The starting design was a helical minibinder of 83 residues, directed against an ACB domain-containing protein from Ustilaginaceae. All structures and outcomes described here were predicted computationally and have not been tested by experiment.

Target sequence: MRMDLLLSADYPAGSRFSSLPLPHTILHPYIHPDSKATSHIMSAEAKFNKAVSIVGSLPKDGPVQPTQDDQLKFYGYYKQATIGDVNTKKPGMFDLTGKYKWEAWNKNQGMSKEDAQKAYVEALLAILKKHEGEGDSSDYIQQIESA

Starting design: SEEEMWKAIIEALERILRDFYRRLMERARKRGEKGEEVAKKLLEEFLDFFKELVLTNEPSQAEEIKSKAEKKKEKLLEEIEKV

Folding the sequences together gives this model.
């Protein structure tokens, strides 16, 4: 499994957070029971935070195994969603991991943070839907859609 | 762990790349502007090949990955000799 190559080393220097942010920074408003239909309409950020949590928690031996290409897409969208456009120098050619990560982020230049959040969510949903009925995939889809 | 395995593989690929770059540039210099132009293309091809190796293989295939990289390196070094 290649997930560890991209996810474990990829937080900016000096960060107090895990490799992927948890949704703890989102305060959900109080939702009255009579407005349940509107309570399921959540911001792109709420769905993004849920998706990030799911990616970070995927079982290593489960049916959902993002490819290395998928992991690079998640990384690129995550950086675009949290920081915005690439703001670092292109790594030297001998830093292969840094090069692949930088390129994955740079290809999203110009994408808004909200659109990057949506792209992250859509990329995860596409993978989960291929495995619907296997492991926890249907539950993960429901968690994202109701976030 | 798989992270440690990938780290070792990437470090090996970086060593192979450094050797390739040194030998490629030495040979390209002997062939003037045309050699340098071809060397740039061969370097890009080698870097794309490494990315394919990382994206399409498992870390349990470490020796196969390294062997394929070494073979590709020698093939591309032979190609610059023809310029």
């Amino acid at each position: 499994m290649r997930m560890d190559l991209l996810l474990s080393a990829d937080y900016p220097a000096g960060s107090r957070f895990s490799s992927l942010p948890l949704p703890h920074t989102i305060l959900h408003p109080y939702i009255h029971p009579d407005s349940k239909a509107t309570s399921h309409i959540m911001s792109a950020e709420a769905k993004f935070n849920k998706a990030v949590s799911i990616v970070g928690s995927l079982p290593k031996d489960g049916p959902v195994q993002p490819t290395q290409d998928d992991q690079l897409k998640f990384y690129g969208y995550y950086k675009q969603a949290t920081i915005g456009d690439v703001n670092t120098k292109k790594p030297g050619m001998f830093d292969l991991t840094g090069k692949y990560k930088w390129e994955a982020w740079n290809k999203n230049q110009g994408m808004s943070k909200e659109d990057a959040q949506k792209a992250y969510v859509e990329a995860l949903l596409a993978i989960l839907k291929k495995h619907e009925g296997e492991g926890d995939s249907s539950d993960y889809i429901q968690q994202i859609e109701s976030a | 762990s798989e992270e440690e395995m990938w780290k070792a593989i990437i470090e090996a690929l970086e060593r192979i790349l450094r050797d390739f770059y040194r030998r490629l540039m030495e040979r390209a210099r002997k062939r003037g502007e045309k050699g340098e132009e071809v060397a740039k293309k061969l370097l890009e091809e080698f870097l794309d090949f490494f990315k394919e190796l990382v994206l399409t293989n498992e870390p349990s295939q470490a020796e196969e990955i390294k062997s394929k990289a070494e073979k590709k390196k020698e093939k591309l070094l032979e190609e610059i000799e023809k310029v």

The binder met the target with its first two helices. On helix 1, Leu17, Arg18 and Tyr21 gathered around target Phe94, and Tyr21 also reached Met93 in the same loop. Binder Glu14 lay against target Phe94 and Leu96 and hydrogen-bonded to the Leu96 backbone, close to the like-charged Asp95. Binder Glu3 and Trp6 rested on the target's N-terminal residues.

On helix 2, Leu43 contacted target Met93, Phe50 contacted Leu96, Lys51 and Val54 contacted Tyr100, and Leu55 contacted Gln68. Lys51 also formed a salt bridge with target Glu103. Each variant was built on, and compared with, the best design so far, called the template.

## Variant 1

Leu17→Met with Asn57→Asp ranked far lower than the template. Binder Leu17 had rested against target Phe94, whereas Asn57, in a binder loop, had no stable contact. The variant could not be placed reliably on the target. Flexible methionine may support the aromatic ring less well than branched leucine, but the added charge in the loop could also have contributed.

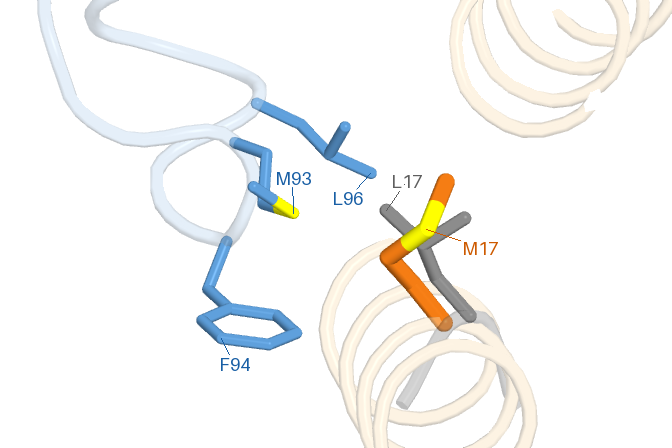
Leu17→Met near target Met93, Phe94 and Leu96, with the old side chain in gray, the new one in orange and target residues in blue. In every panel, a dashed line is a polar contact in that particular model; the discussion ignores those that don't recur across predictions.

## Variant 2

Glu3→Ala left predicted binding essentially unchanged. Binder Glu3 had lain against target Asp4, and alanine only grazed Asp4 and Leu5. A contact between two acidic side chains probably offered little to lose. The template was retained.

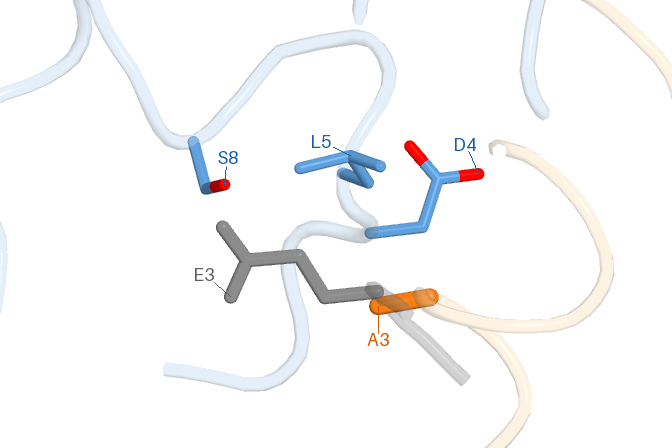
Glu3→Ala beside target Asp4, Leu5 and Ser8.

## Variant 3

Glu14→Asp was predicted to weaken binding greatly. Binder Glu14 had contacted target Phe94 and Leu96 while hydrogen-bonding to the Leu96 backbone, and with aspartate no dependable binding mode emerged. The mutation kept the charge and removed only a methylene group, which points to reach as the requirement. A shorter side chain would probably struggle to meet the backbone while still bringing negative charge near target Asp95.

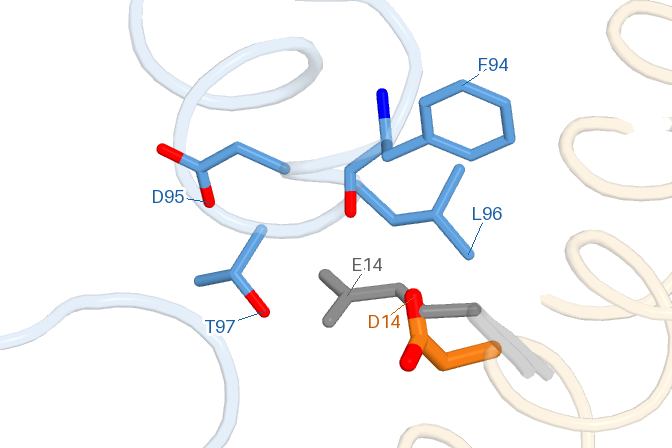
Glu14→Asp with target Phe94, Asp95, Leu96 and Thr97.

## Variant 4

Combining Glu14→Met and Tyr21→Met was expected to reduce affinity sharply. The binder's position became uncertain. Methionine has roughly the reach of glutamate but cannot reproduce its hydrogen bond to target Leu96, and at position 21 it removed the ring that had met target Met93 and Phe94. Either loss could have been responsible.

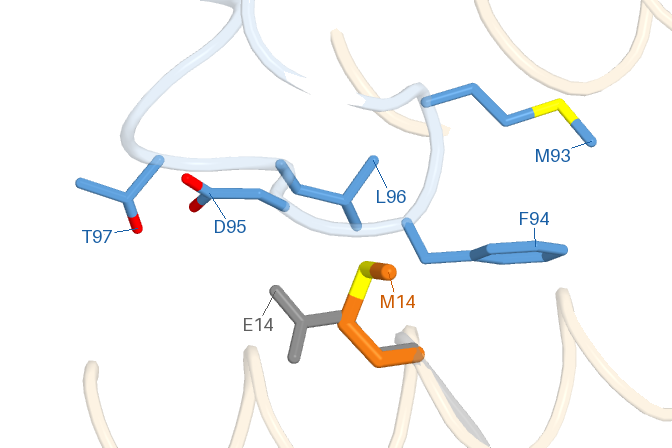
Glu14→Met, with the variant laid onto the template's pose, near target Met93, Phe94, Asp95, Leu96 and Thr97.

## Variant 5

With Ile10→Lys, the design ranked lower. Binder Ile10, on helix 1, had made only faint contact with target Leu5, Leu96 and Thr97, yet the lysine variant had no well-defined placement. A charged group may be poorly accommodated among these largely nonpolar neighbours.

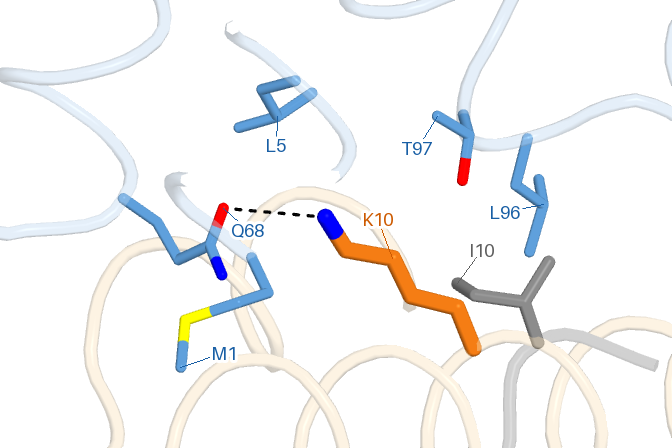
Ile10→Lys among target Met1, Leu5, Gln68, Leu96 and Thr97.

## Variant 6

Glu14→Val together with Tyr21→Phe was predicted to weaken binding severely. No reliable complex was obtained. Valine is short and cannot replace the hydrogen bond from binder Glu14 to target Leu96, whereas phenylalanine kept the ring at position 21 and lacked only the hydroxyl. Given variant 3, position 14 was the likelier cause, although the mutations were not separated.

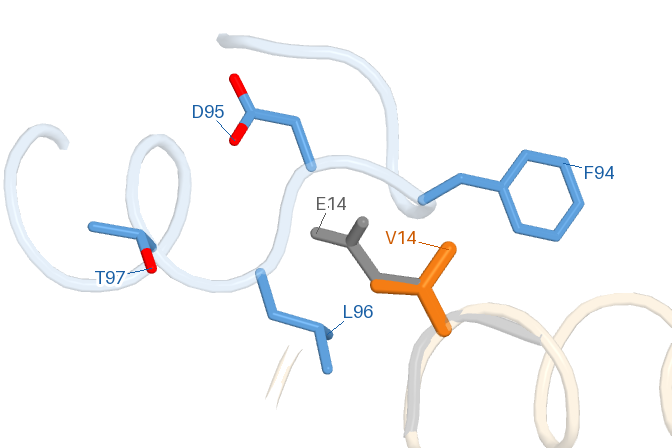
Glu14→Val, with the variant superposed on the template's pose, near target Phe94, Asp95, Leu96 and Thr97.

## Variant 7

The pair Glu2→Gln and Leu17→Gln ranked far below the template. Binder Glu2 had merely brushed target Arg2 and Asp4, while Leu17 had been in firm contact with Phe94. The variant's docking was unresolved. A polar amide plausibly made a poor substitute for leucine against the phenyl ring, though a contribution from position 2 could not be excluded.

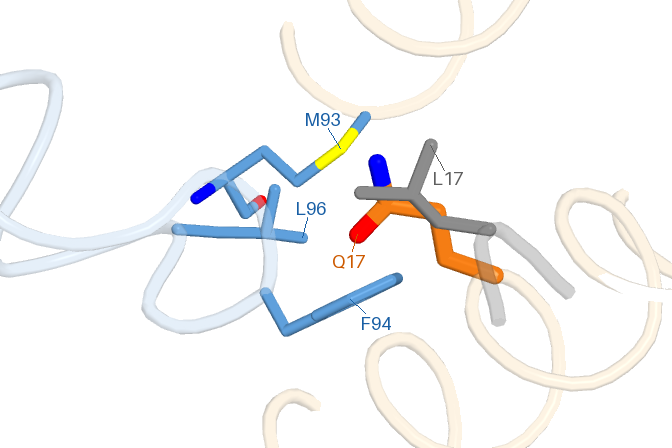
Leu17→Gln facing target Met93, Phe94 and Leu96.

## Variant 8

Ile10→Ala was expected to cause a large reduction in affinity. The binder again lacked a credible placement, a result that the light contacts of Ile10 with target Leu5, Leu96 and Thr97 did not readily explain. Since both lysine and alanine fared badly, the nonpolar bulk of isoleucine may have filled space at the interface or steadied the binder's own helices.

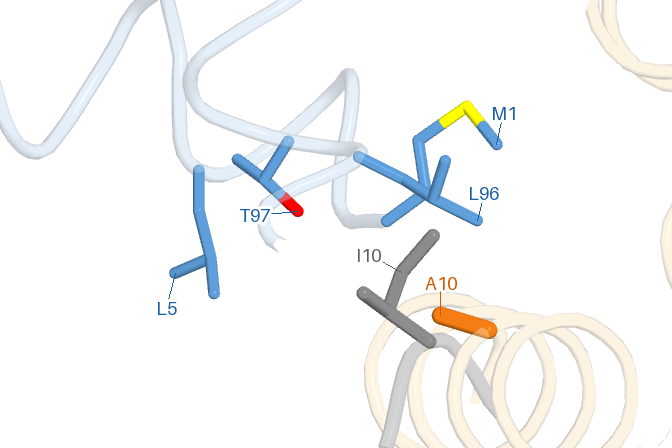
Ile10→Ala near target Met1, Leu5, Leu96 and Thr97.

## Variant 9

Introducing Leu17→Phe and Tyr21→Val gave a much lower ranking. Both original binder residues had contacted target Phe94, with Tyr21 also covering Met93, and the variant could not be positioned with confidence. The new side chains were hydrophobic, but bulk had moved one helical turn, from position 21 to 17. This suggested that the target loop needed a matching shape as well as a nonpolar surface.

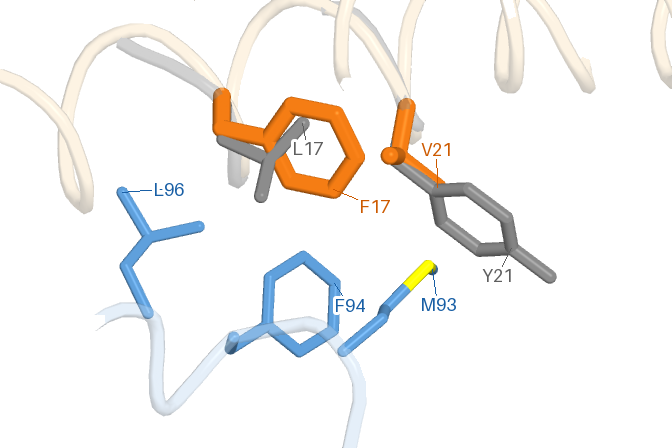
Leu17→Phe and Tyr21→Val, with the variant laid onto the template's pose, beside target Met93, Phe94 and Leu96.

## Variant 10

For Leu17→Phe with Lys51→Phe, binding was predicted to weaken greatly. Binder Lys51 had lain along target Tyr100, hydrogen-bonded to it through a backbone atom and paired with Glu103. The variant had no trustworthy pose. Phenylalanine cannot form that salt bridge, and the larger ring at position 17 may have crowded target Phe94, but their separate effects were unknown.

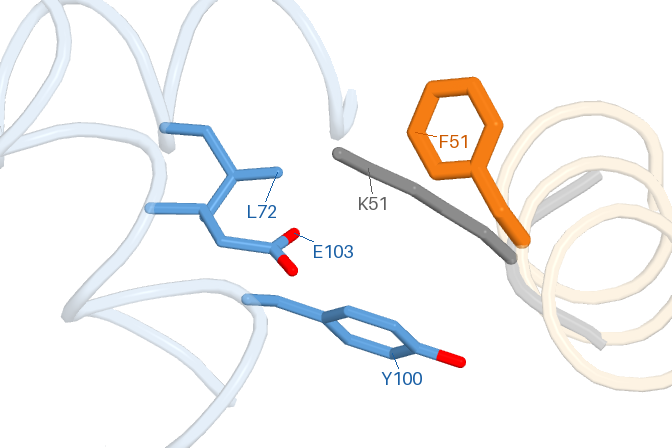
Lys51→Phe, with the variant overlaid on the template's pose, near target Leu72, Tyr100 and Glu103.

## Variant 11

Ile10→Thr and Leu55→Met together were expected to reduce affinity. Binder Thr10 lightly touched target Met1, Leu96 and Thr97, and Met55 kept the Gln68 contact while extending to Leu72. Binder Glu3 gained a salt bridge to target Lys60 and Trp6 met Met1, but the backbone hydrogen bond between Lys51 and target Tyr100 disappeared. The new contacts brought no net benefit. Threonine's smaller, more polar side chain may have been the liability, in keeping with the other mutations at position 10.

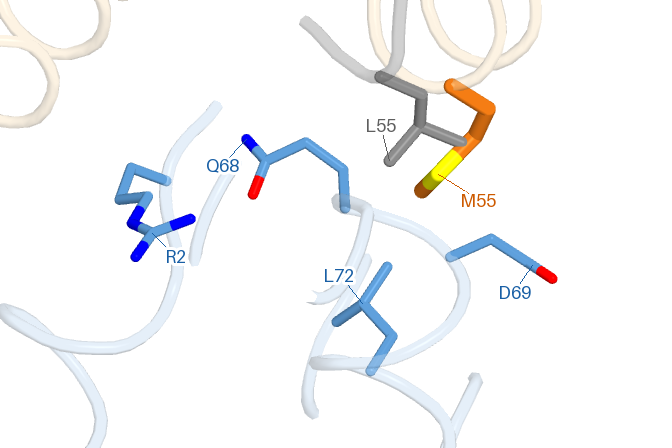
Leu55→Met with target Arg2, Gln68, Asp69 and Leu72.

## Variant 12

Glu2→Asn was predicted to strengthen binding. Binder Glu2 had skimmed target Arg2 and Asp4, whereas Asn2 skimmed Gln65. Such marginal contacts did not account for the gain. Removing a negative charge near target Asp4, or altering the start of helix 1, may have helped. This variant became the template.

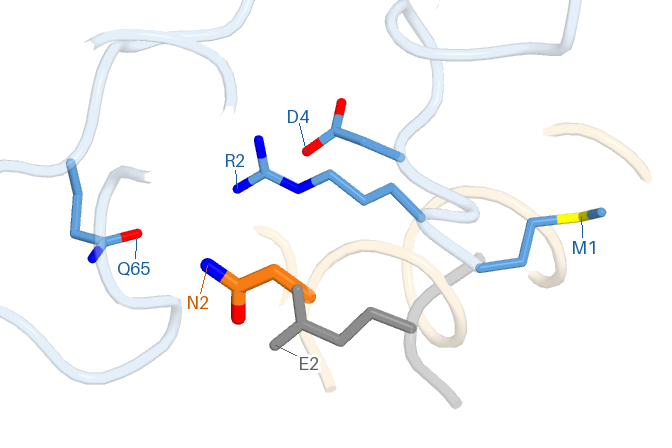
Glu2→Asn near target Met1, Arg2, Asp4 and Gln65.

## Variant 13

Leu47→Gln ranked lower than the new template. Binder Leu47, on helix 2, had been in loose contact with target Met93 and Leu96, and glutamine formed a hydrogen bond to the Met93 backbone. That bond presumably did not repay the cost of taking an amide out of water and placing it beside hydrophobic side chains.

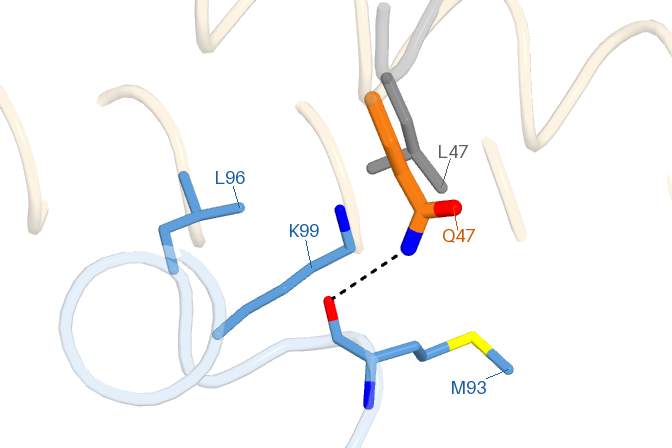
Leu47→Gln beside target Met93, Leu96 and Lys99.

## Variant 14

The combination of Glu36→Lys and Phe50→Ile was expected to enhance affinity. Binder position 36 had no persistent target contact before or after, and Ile50 contacted target Leu96 as Phe50 had. Binder Leu47 now settled against target Met93, while Lys51 lost its backbone hydrogen bond to Tyr100 and Leu55 lost its contact with Gln68. The smaller isoleucine may have let helix 2 sit closer to the target loop, but an indirect effect of the charge reversal was also possible. Both mutations were carried forward into the template.

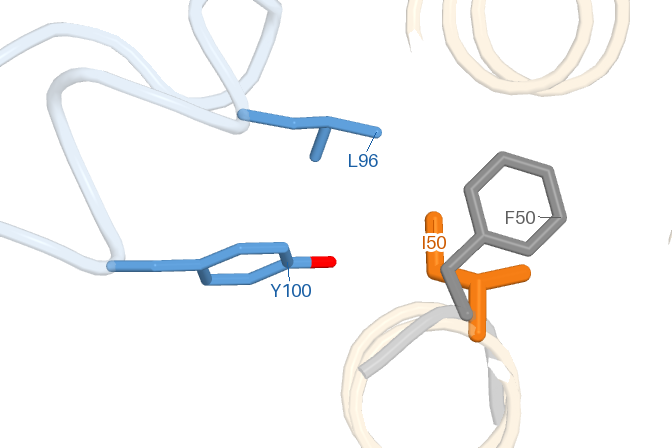
Phe50→Ile with target Leu96 and Tyr100.

## Variant 15

Glu14→Lys with Tyr21→Lys ranked far lower. No convincing arrangement on the target was found. Lysine at binder position 14 might in principle have paired with target Asp95, but it cannot accept a backbone hydrogen bond as glutamate can. Lys21 meanwhile put a charge where a ring had met target Met93 and Phe94. Any benefit from charge pairing was apparently outweighed.

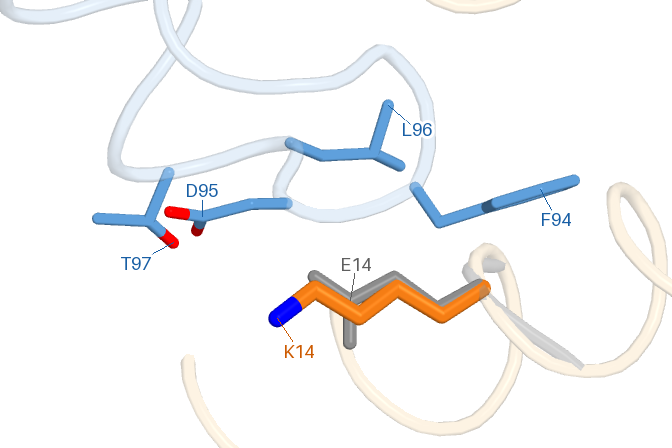
Glu14→Lys, with the variant laid onto the template's pose, near target Phe94, Asp95, Leu96 and Thr97.

## Variant 16

Lys51→Tyr and Val54→Trp were jointly predicted to weaken binding. Binder Tyr51 contacted target Leu72 and Tyr100 but gave up the salt bridge to Glu103. Trp54 kept valine's contacts with target Gln68 and Tyr100, reached Leu72 and added a backbone hydrogen bond with Gln68. Binder Ile10 and Leu55 also gained contacts, with target Thr97 and Gln68 respectively. The broader contact may have failed to compensate for the lost charge pair, or the large rings may have fitted poorly.

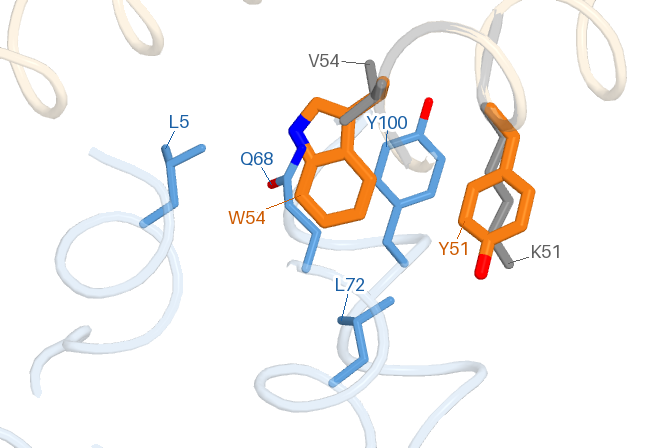
Val54→Trp and Lys51→Tyr, with the old binder laid onto the new pose, near target Leu5, Gln68, Leu72 and Tyr100.

## Variant 17

Leu47→Ile with Val54→Ala was expected to reduce affinity substantially. Binder Ile47 still contacted target Met93, but Ala54 retained only Tyr100 and lost Gln68. Binder Leu55 shifted from target Asp69 to Leu72, and Glu3 came close to the like-charged Asp4. Alanine may have left a gap against the target helices, although the different branching of Ile47 could also have disturbed the fit.

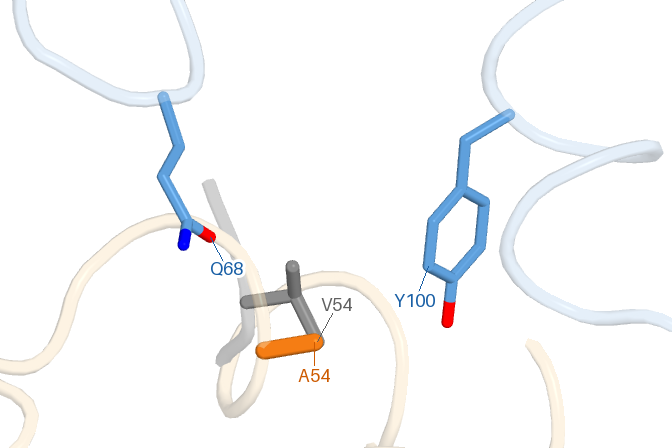
Val54→Ala beside target Gln68 and Tyr100.

## Variant 18

Lys51→Val ranked much lower than the template. Binder Lys51 had lain against target Tyr100 and formed the salt bridge with Glu103, and without it the binding mode was uncertain. Valine offers neither the length nor the charge. As phenylalanine and tyrosine had also appeared only in lower-ranked variants, the charge pair was probably important.

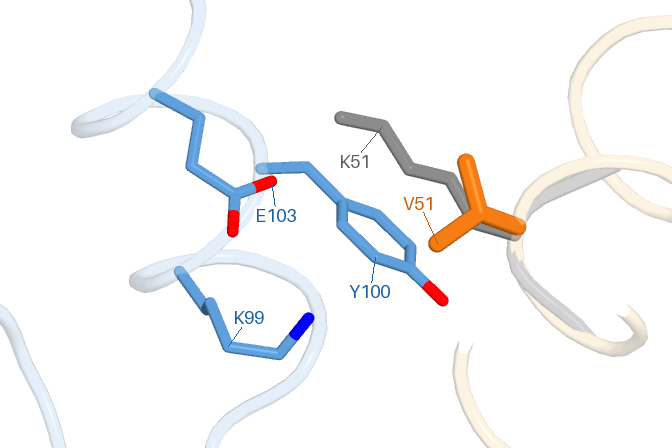
Lys51→Val, with the variant superposed on the template's pose, near target Lys99, Tyr100 and Glu103.

## Final design

The best design was variant 14, which carried Glu2→Asn, Glu36→Lys and Phe50→Ile. It ranked far higher than the starting design, and its interface was predicted with confidence.

Final sequence: SNEEMWKAIIEALERILRDFYRRLMERARKRGEKGKEVAKKLLEEFLDFIKELVLTNEPSQAEEIKSKAEKKKEKLLEEIEKV

The contacts of binder Glu14, Leu17, Arg18 and Tyr21 were preserved. Binder Trp6 now rested on target Gln68 and Leu55 on Asp69, while Leu47 had joined Leu43 against Met93.

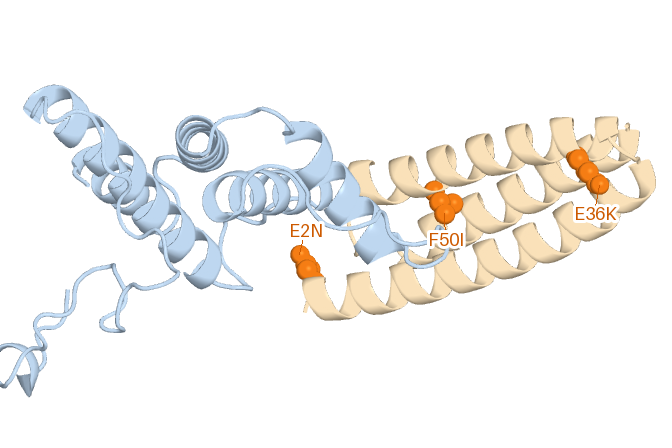
The final complex, with the target in pale blue, the binder in pale orange and side chains that differ from the start as orange spheres.

## What the predictions favored

The predictions favored a closely shaped, largely nonpolar surface around target Met93, Phe94 and Leu96. It was supplied by binder Leu17, Tyr21, Leu43, Leu47 and Ile50, with Arg18 alongside. Val54 provided a compact hydrophobic contact with target Gln68 and Tyr100, and position 10 did best as isoleucine despite its light contact. The preferences at 17, 21, 50 and 54 were less certain, because those positions were only ever changed in pairs of mutations.

The clearest polar requirements were glutamate at binder position 14, long enough to reach the target Leu96 backbone, and lysine at 51, spanning Tyr100 to pair with Glu103. Near the binder's N-terminus, asparagine was preferred to glutamate at position 2, and position 3 tolerated alanine.

The predictions argued against shortening Glu14, removing the charge of Lys51, shrinking Ile10 or placing polar groups at positions 10 and 47. They also gave no support to adding contacts for their own sake, since variants with new hydrogen bonds or larger rings still ranked lower.